The starting design was an antibody Fv modelled against a mostly helical face of an ASCH domain-containing protein from Lactobacillaceae. All structures and binding effects here are predictions, and experiments might show something different.

Target sequence: MRMGLAHDQFLLVKQGSKTIEIRLNDEKRQQLKVGDTIVFEDTTTAQTQRRTVSALEKFTSFAELYHKYRGPQVGSAPTDSETKMVADTYQLYTVWQEASFGVLAIHLQPAF

Starting design: VH: QVQLQESGPGLVKPSETLSLTCTVSGFSVSLYLYHWVRQAPGKGLEWLGVIFPESNPDYNTPFTSRLTISVDTSKNQFSLKLSSVTAADTAVYYCARARASYFDHWGQGTLVTVSS VL: EIVLTQSPDFQSVTPKEKVTITCRASQSVSNTLHWYQQKPDQSPKLLIKHASTLESGIPSRFSGSGSGTDFTLTINSLEAEDAATYYCQQVYQDPVTFGQGTKLEIK

Here is the predicted structure of the unmutated complex.
Amino acid sequence: MRMGLAHDQFLLVKQGSKTIEIRLNDEKRQQLKVGDTIVFEDTTTAQTQRRTVSALEKFTSFAELYHKYRGPQVGSAPTDSETKMVADTYQLYTVWQEASFGVLAIHLQPAF
Amino acid sequence: QVQLQESGPGLVKPSETLSLTCTVSGFSVSLYLYHWVRQAPGKGLEWLGVIFPESNPDYNTPFTSRLTISVDTSKNQFSLKLSSVTAADTAVYYCARARASYFDHWGQGTLVTVSS
Amino acid sequence: EIVLTQSPDFQSVTPKEKVTITCRASQSVSNTLHWYQQKPDQSPKLLIKHASTLESGIPSRFSGSGSGTDFTLTINSLEAEDAATYYCQQVYQDPVTFGQGTKLEIK
Repeated sequence: MRMGLAHDQFLLVKQGSKTIEIRLNDEKRQQLKVGDTIVFEDTTTAQTQRRTVSALEKFTSFAELYHKYRGPQVGSAPTDSETKMVADTYQLYTVWQEASFGVLAIHLQPAF
Repeated sequence: QVQLQESGPGLVKPSETLSLTCTVSGFSVSLYLYHWVRQAPGKGLEWLGVIFPESNPDYNTPFTSRLTISVDTSKNQFSLKLSSVTAADTAVYYCARARASYFDHWGQGTLVTVSS
Repeated sequence: EIVLTQSPDFQSVTPKEKVTITCRASQSVSNTLHWYQQKPDQSPKLLIKHASTLESGIPSRFSGSGSGTDFTLTINSLEAEDAATYYCQQVYQDPVTFGQGTKLEIK
């Protein structure tokens, strides 16, 4: 599966510090299986990298997800509060999209 | 124990501003969506708007010009202001918490009467 | 705006009977439909979330079903304490809307 990442998030995955990608559990993401390969594309540079899905974890809200996972592993600064991470995420997704689809934590490991 | 409690004046004059506060206890205000809902006497439930802390509120369309919803995380409070009220704004006003889309906790409600 | 139409508006029921309340949405809301109970002079209380999931602490005589546009709340073996007004709610699309309510009374 091919997915875009903002440049800063792409670099965090490349460095290995970001191990969880967060998306709406929309129709496209519902097709993911553990063991699938994701091809991430940097939306700025068009560079790509591959990761293997090691786990898929569903949440009803971004707040529940960020209560469990925070800081570099989700692509946030170590000092970011849970409130800030959720509020920033609502700049990308609406409350209504969250309510309609739910939230997916995509756990990543290196591809071979 | 999770509790929400509405407070504010029970009587407001026409053309003035209705102002209510919802005080939250038993949990941090910072991790939930907060809604305001009202119920006119003998009528159904009407959604007014929603806020998440540090984000902009979203208002039901008929109220966009008159309604302000805000949050004060330091006080564990969120607030409603409705300007230019008329008798049609007489209702029980509820604050509610949502974990995602469903409202799992409601305040007890406060009656606001708009009358001269 | 998504209109939710409940049926019936009012029903007088005998204890221990099965009660069925329907909610029809004017367009699909997927499963993002919730049910609330409101007793006289009280605030609403969550019963069913996401069409069919029972909220913690709610008696198992309550159940919900449906998806898309047609939803049902069922009370198996009604008890006297179940006398209330029941509302369906969608949060699938802005604005949040509620059904007009169904009032149950005990005979």

Binder residues carry H: for the heavy chain or L: for the light, numbered sequentially along each; target residues have no prefix.

Both chains gathered around the target's Trp96. H:Trp47, H:Val50, L:Val91, L:Asp94 and L:Val96 lay against it, and H:Asp58 hydrogen-bonded to it. Nearby, H:Phe52 and H:Leu33 met at Tyr90. H:Ser30 hydrogen-bonded to Thr83, H:Arg99 formed a salt bridge with Glu64, and the light chain reached Ala99 and Ser100. Each variant made one edit to the incumbent, the best design so far.

Changing H: phenylalanine 52 to tyrosine lowered predicted affinity. The phenylalanine had rested against Thr83, Val86, Ala87 and Tyr90, and the variant had no reliable pose. The added hydroxyl may have been hard to accommodate in this version of the interface.

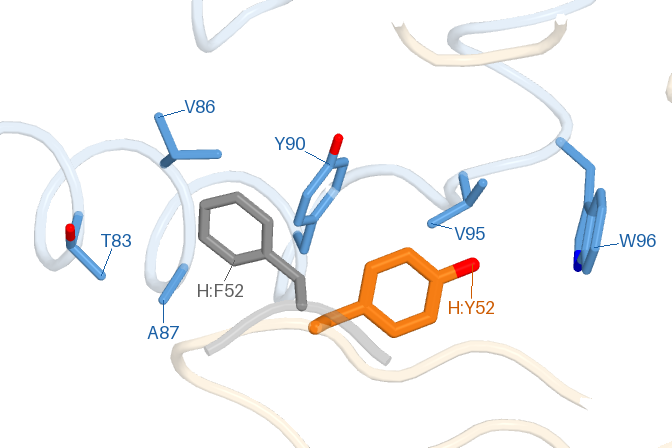
H: phenylalanine 52 to tyrosine, overlaid on the earlier pose, with the old side chain gray, the new one orange, and target residues including Thr83, Val86 and Tyr90 blue. These views use one predicted model apiece and draw its polar contacts as dashes; the text follows the consensus of the predictions, so the two can differ.

The variant with H: glutamate 54 to aspartate underperformed in silico. Glutamate had touched Thr83. Aspartate keeps the charge but is one carbon shorter, so it may have lacked the reach, though its placement was uncertain.

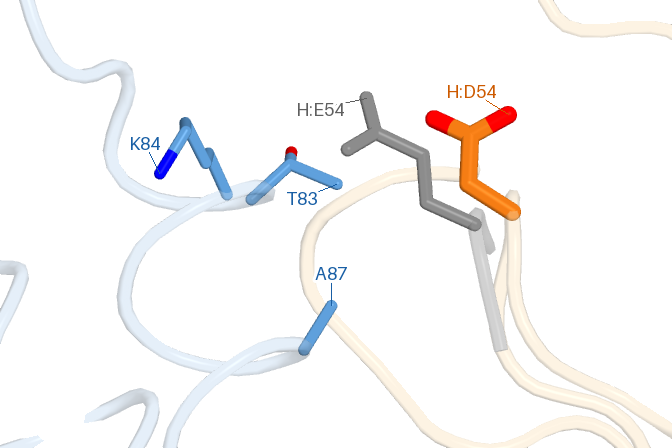
H: glutamate 54 to aspartate, overlaid on the earlier pose beside Thr83, Lys84 and Ala87.

With L: aspartate 94 to phenylalanine, predicted affinity was lower. Aspartate had sat against Trp96. An aromatic ring can be a good partner for tryptophan, but no dependable pose emerged, and the ring may have been too bulky for this well-surrounded spot.

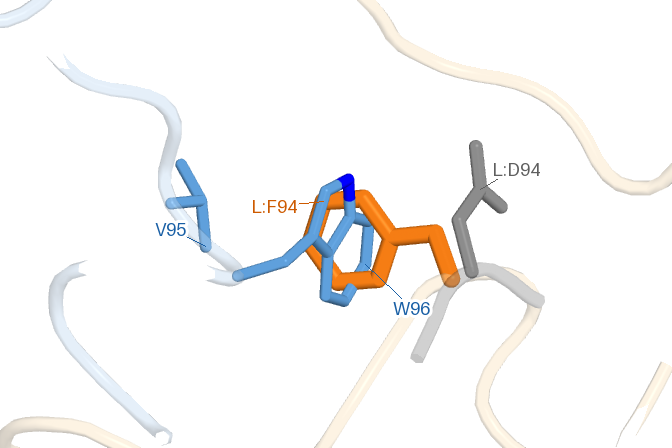
L: aspartate 94 to phenylalanine, overlaid on the earlier pose near Val95 and Trp96.

At the same position, L: aspartate 94 to valine also underperformed in silico. The pose was too uncertain to explain why, but the result suggested that even a modest nonpolar side chain was not automatically a better neighbor for Trp96.

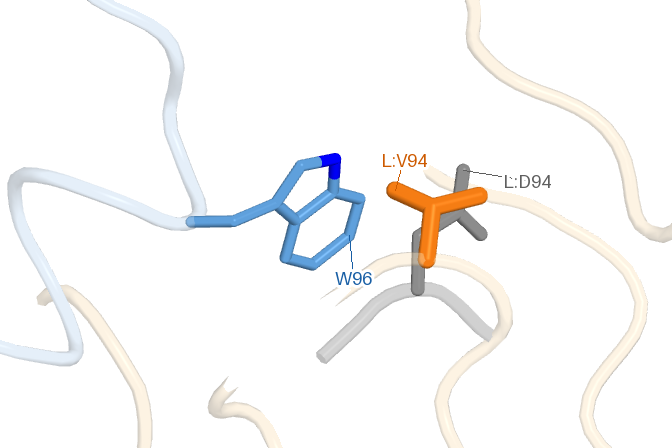
L: aspartate 94 to valine beside Trp96.

Editing H: leucine 33 to tyrosine gave lower predicted affinity. Leucine had made nonpolar contact with Tyr90 and Val95. The variant could not be placed with confidence; a longer, rigid ring may have crowded that patch.

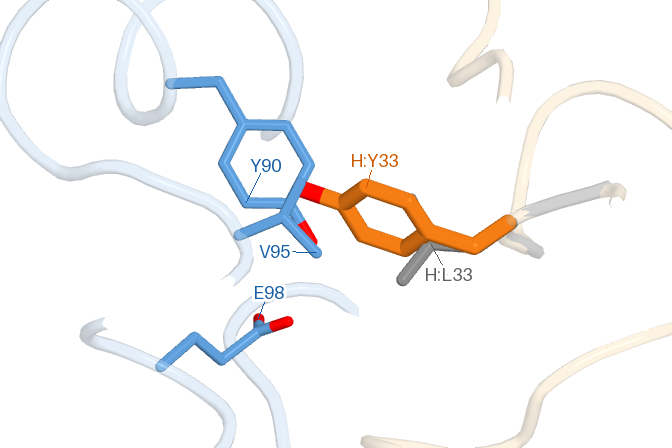
H: leucine 33 to tyrosine, overlaid on the earlier pose with Tyr90, Val95 and Glu98.

The variant with H: serine 55 to isoleucine outperformed the starting design in silico and became the incumbent. Serine had only grazed Ala87 and Tyr90, whereas isoleucine settled against both. Covering a methyl group and an aromatic ring with a branched hydrocarbon probably outweighed the accompanying loss of contact between H:Glu54 and Thr83.

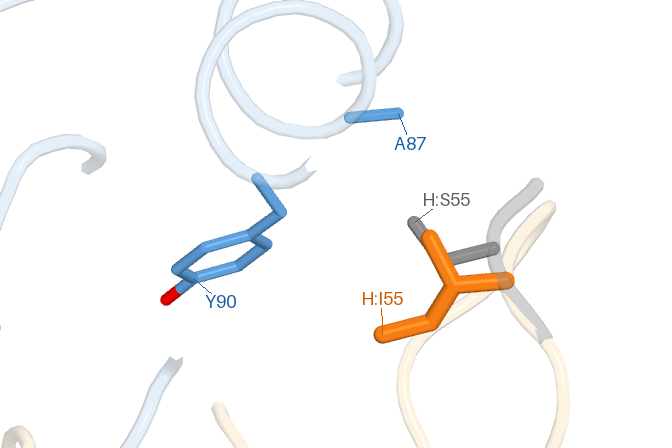
H: serine 55 to isoleucine beside Ala87 and Tyr90.

On that background, H: leucine 33 to asparagine made predicted affinity far lower. No trustworthy pose remained. Asparagine is close to leucine in size, but its polar amide is costly to bury against Tyr90 and Val95. Together with the tyrosine result, this suggested that both shape and nonpolar character mattered here.

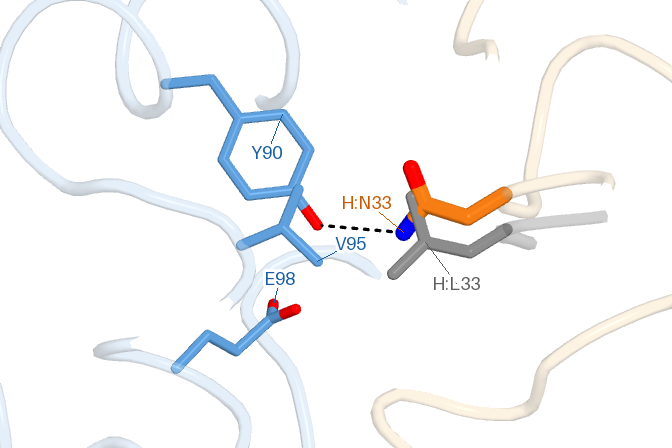
H: leucine 33 to asparagine with Tyr90, Val95 and Glu98.

The edit H: arginine 99 to aspartate underperformed heavily in silico. Arginine had supplied the positive half of the salt bridge with Glu64. Although the new geometry was unclear, reversing the charge probably turned attraction into repulsion.

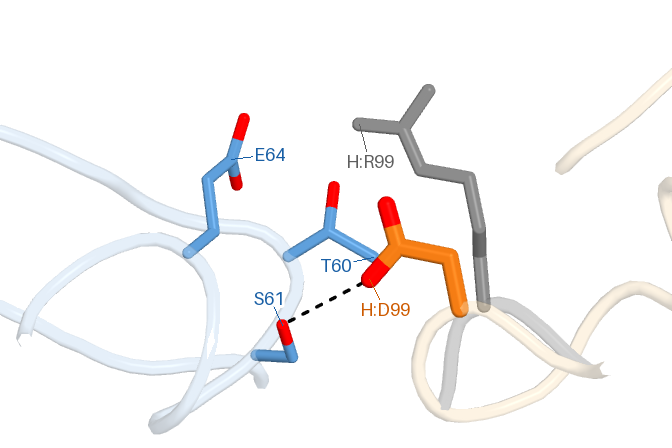
H: arginine 99 to aspartate near Thr60, Ser61 and Glu64.

After L: threonine 32 to tryptophan, predicted affinity was much lower. The small threonine had fitted against Ala99, and the variant found no convincing pose. There may have been too little room for a rigid double ring.

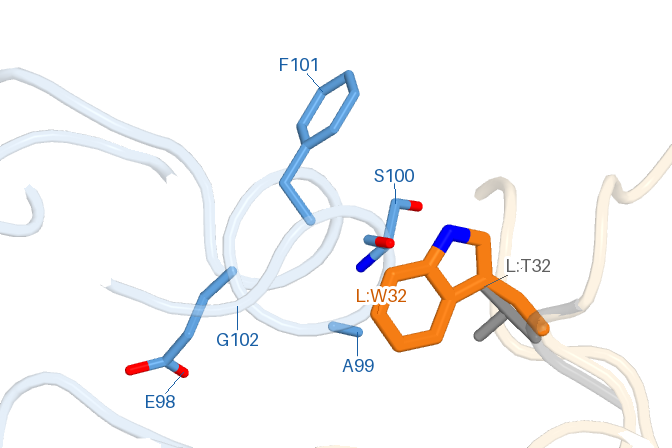
L: threonine 32 to tryptophan, overlaid on the earlier pose beside the target stretch from Glu98 to Gly102.

Changing H: alanine 100 to aspartate left predicted affinity far below the incumbent's. Alanine had been tucked against Thr60 and Glu98. The new contacts could not be established, but extra bulk and a negative charge beside Glu98 were both plausible costs.

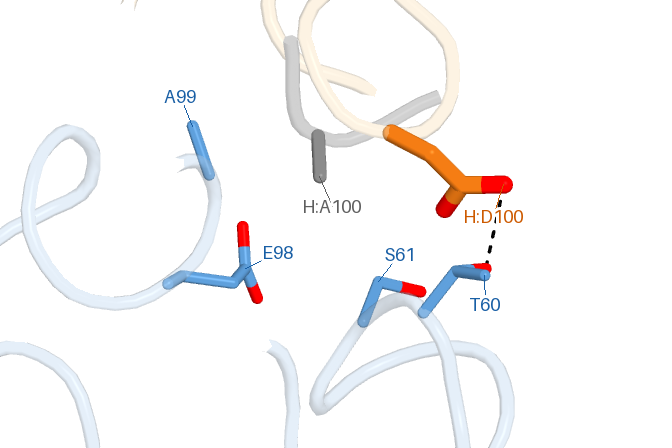
H: alanine 100 to aspartate among Thr60, Ser61, Glu98 and Ala99.

The variant with L: threonine 32 to lysine roughly matched the incumbent in silico and was not kept. Contact at this position shifted from Ala99 to Ser100, while L:Tyr92 lost its backbone hydrogen bond to Ser100. Flexible lysine could perhaps find room where tryptophan could not, with its gains and losses cancelling out.

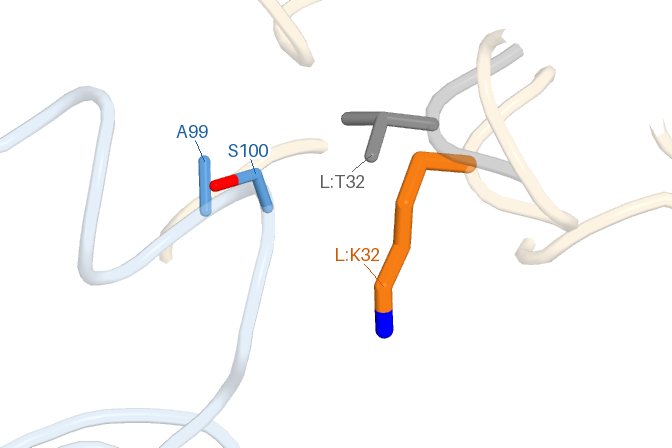
L: threonine 32 to lysine beside Ala99 and Ser100.

With H: tyrosine 32 to leucine, the design underperformed by a wide margin in silico. Tyrosine had only brushed Glu64 and the variant's pose was unreliable, so the contacts did not explain so large an effect. The ring may have helped support the binder's own loops.

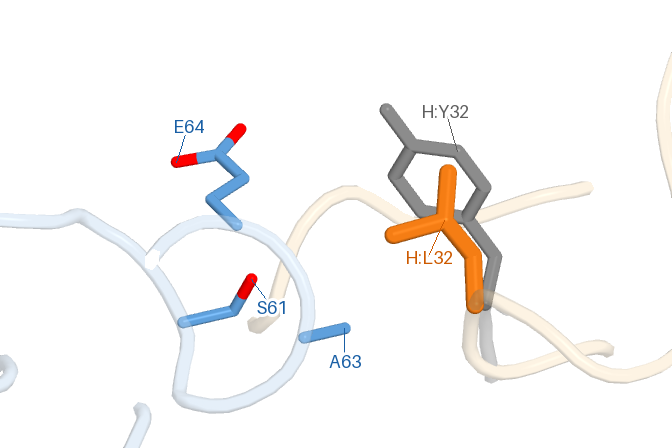
H: tyrosine 32 to leucine near Ser61, Ala63 and Glu64.

Editing H: proline 53 to serine sharply lowered predicted affinity. Proline had leaned on Thr83, and no clear placement emerged for serine. Because proline restricts the backbone, removing it may also have loosened the loop carrying H:Phe52 and H:Ile55.

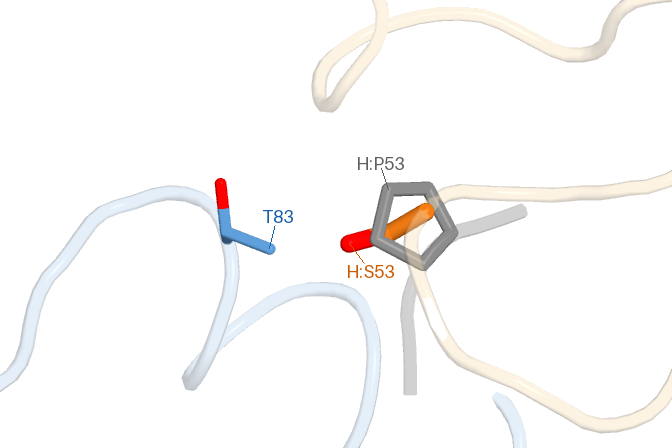
H: proline 53 to serine, overlaid on the earlier pose beside Thr83.

Changing L: aspartate 94 to proline gave higher predicted affinity, and the edit joined H:Ile55 in the incumbent. Proline lay against Trp96, as aspartate had. Elsewhere, H:Ser30 regained a hydrogen bond to Thr83, and H:Arg99 picked up contact with Thr60. Since phenylalanine and valine had both fared poorly here, albeit in the starting design, the benefit may have come from proline's compact ring and its hold on loop shape more than from being nonpolar.

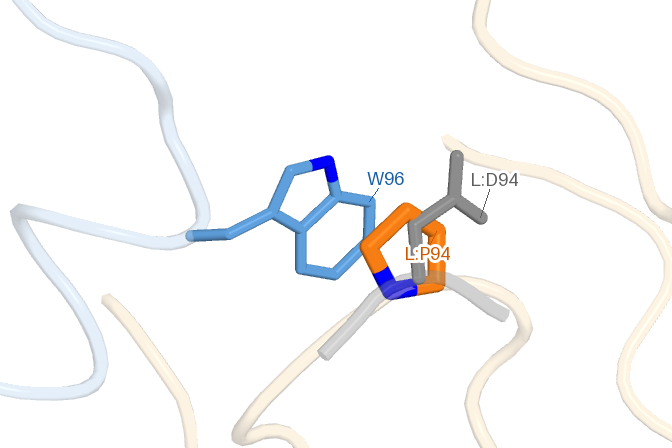
L: aspartate 94 to proline beside Trp96.

The variant with H: serine 101 to aspartate underperformed the new incumbent in silico. Contact with Ala99 survived, but H:Tyr32 lost a hydrogen bond it had by then formed with Glu64, H:Pro53 came away from Thr83, and H:Arg99 left Thr60. The added charge may have shifted how the heavy chain sat, a reminder that an edit can keep its own contact while disturbing others.

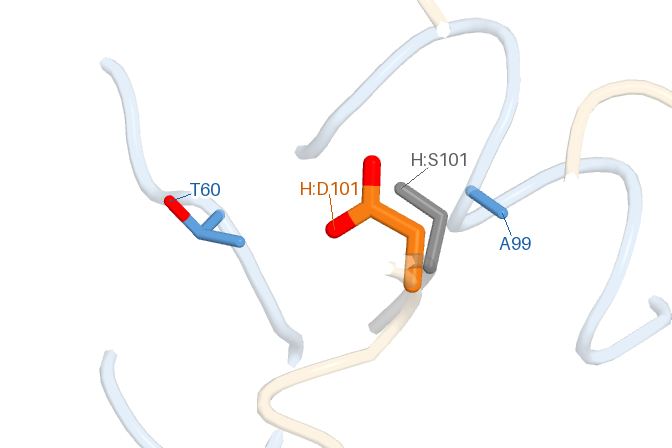
H: serine 101 to aspartate near Thr60 and Ala99.

With H: alanine 100 to glutamine, predicted affinity was far lower. Alanine's fit against Thr60 and Glu98 gave way to an uncertain pose. Glutamine is neutral, so charge alone could not account for both substitutions at this position; limited space was the simpler inference.

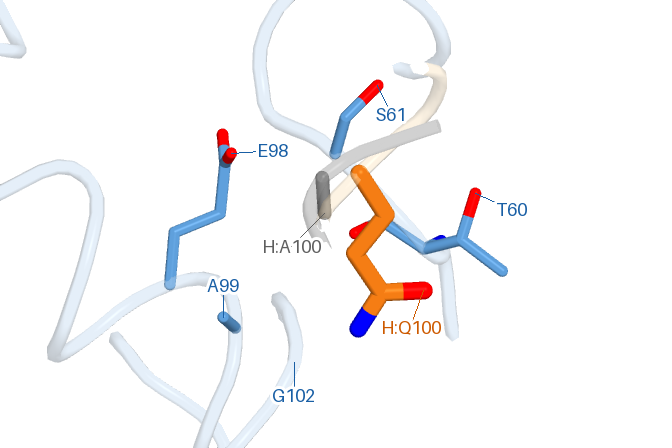
H: alanine 100 to glutamine among Thr60, Ser61, Glu98, Ala99 and Gly102.

The edit H: phenylalanine 52 to tyrosine, now made alongside H:Ile55 and L:Pro94, strongly outperformed the incumbent in silico and was carried forward. Tyrosine kept contact with Thr83, Val86 and Tyr90 but not Ala87. H:Ser30 gave up its hold on Thr83 for a hydrogen bond to Glu82, and H:Leu31 came to rest against Ala63 and Glu64.

The same edit had lowered predicted affinity in the starting design. With H:Ile55 covering Ala87, the ring was perhaps freer to shift, although no variant separated the influence of H:Ile55 from that of L:Pro94. The value of this substitution depended on the rest of the binder.

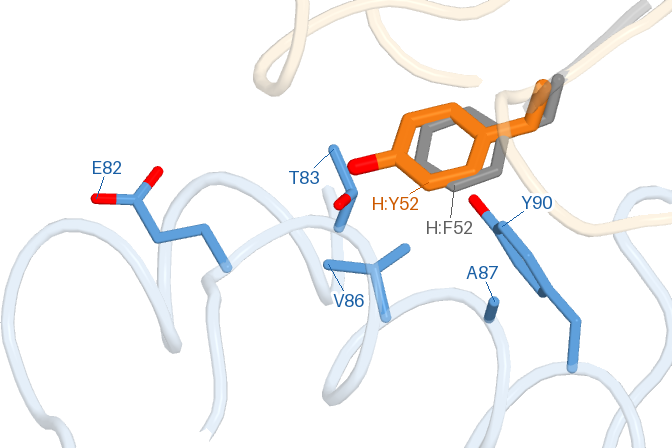
H: phenylalanine 52 to tyrosine with Glu82, Thr83, Val86, Ala87 and Tyr90.

Changing H: leucine 31 to serine lowered predicted affinity. Leucine had spanned Ala63, Glu64 and His67, whereas serine scarcely reached Ala63. H:Glu54 also traded a hydrogen bond to Thr83 for simple contact. The shorter side chain probably left too much of the patch around Ala63 uncovered.

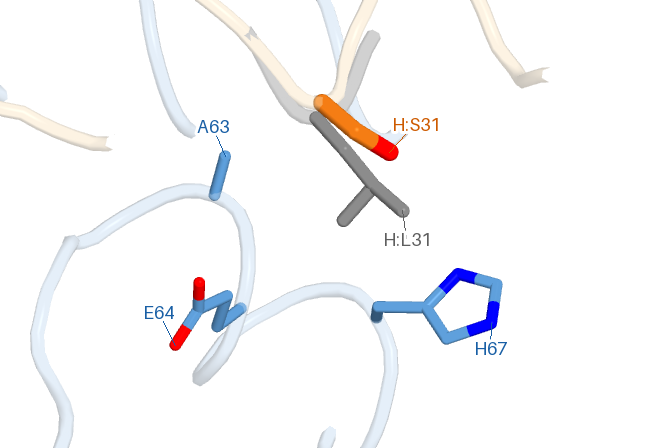
H: leucine 31 to serine beside Ala63, Glu64 and His67.

The best design overall combined H: serine 55 to isoleucine, L: aspartate 94 to proline and H: phenylalanine 52 to tyrosine. Its predicted affinity was far higher than the starting design's, and its interface was modelled with confidence.

Final design: VH: QVQLQESGPGLVKPSETLSLTCTVSGFSVSLYLYHWVRQAPGKGLEWLGVIYPEINPDYNTPFTSRLTISVDTSKNQFSLKLSSVTAADTAVYYCARARASYFDHWGQGTLVTVSS VL: EIVLTQSPDFQSVTPKEKVTITCRASQSVSNTLHWYQQKPDQSPKLLIKHASTLESGIPSRFSGSGSGTDFTLTINSLEAEDAATYYCQQVYQPPVTFGQGTKLEIK

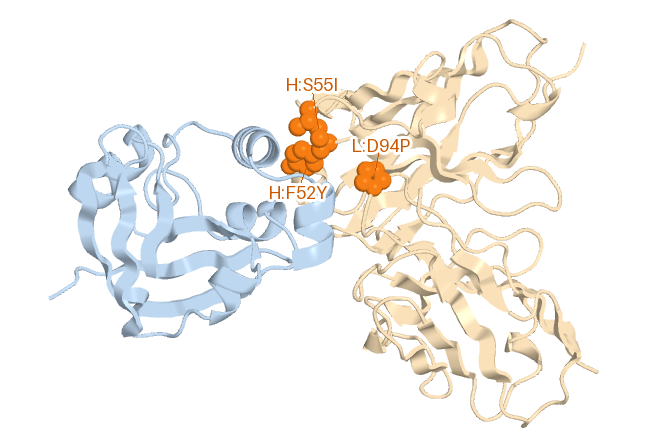
The whole final complex, with the target pale blue, the binder pale orange, and H:Tyr52, H:Ile55 and L:Pro94 as orange spheres.

Against this target, the predictions favored a binder that surrounds Trp96 and covers the helical surface from Thr83 to Tyr90. Around Trp96, proline was preferred at L:94 to aspartate, which in turn did better than valine or phenylalanine. H:Trp47, H:Val50, H:Asp58, L:Val91 and L:Val96 completed that site but were never varied. Along the helix, the favored set was a branched nonpolar side chain at H:55, leucine at H:33, proline at H:53 and an aromatic ring at H:52, with tyrosine preferred once H:Ile55 and L:Pro94 were present.

Around Glu64, the predictions favored a positive partner at H:99, leucine's reach at H:31 and tyrosine at H:32. Near Thr60, Glu98 and Ala99, they favored small, uncharged residues: alanine at H:100 and serine at H:101, while L:32 accepted either threonine or flexible lysine. They argued against acidic side chains from H:99 to H:101, extra bulk at H:100, large rings at H:33 or L:32, a polar amide at H:33, and shorter side chains at H:31 or H:54.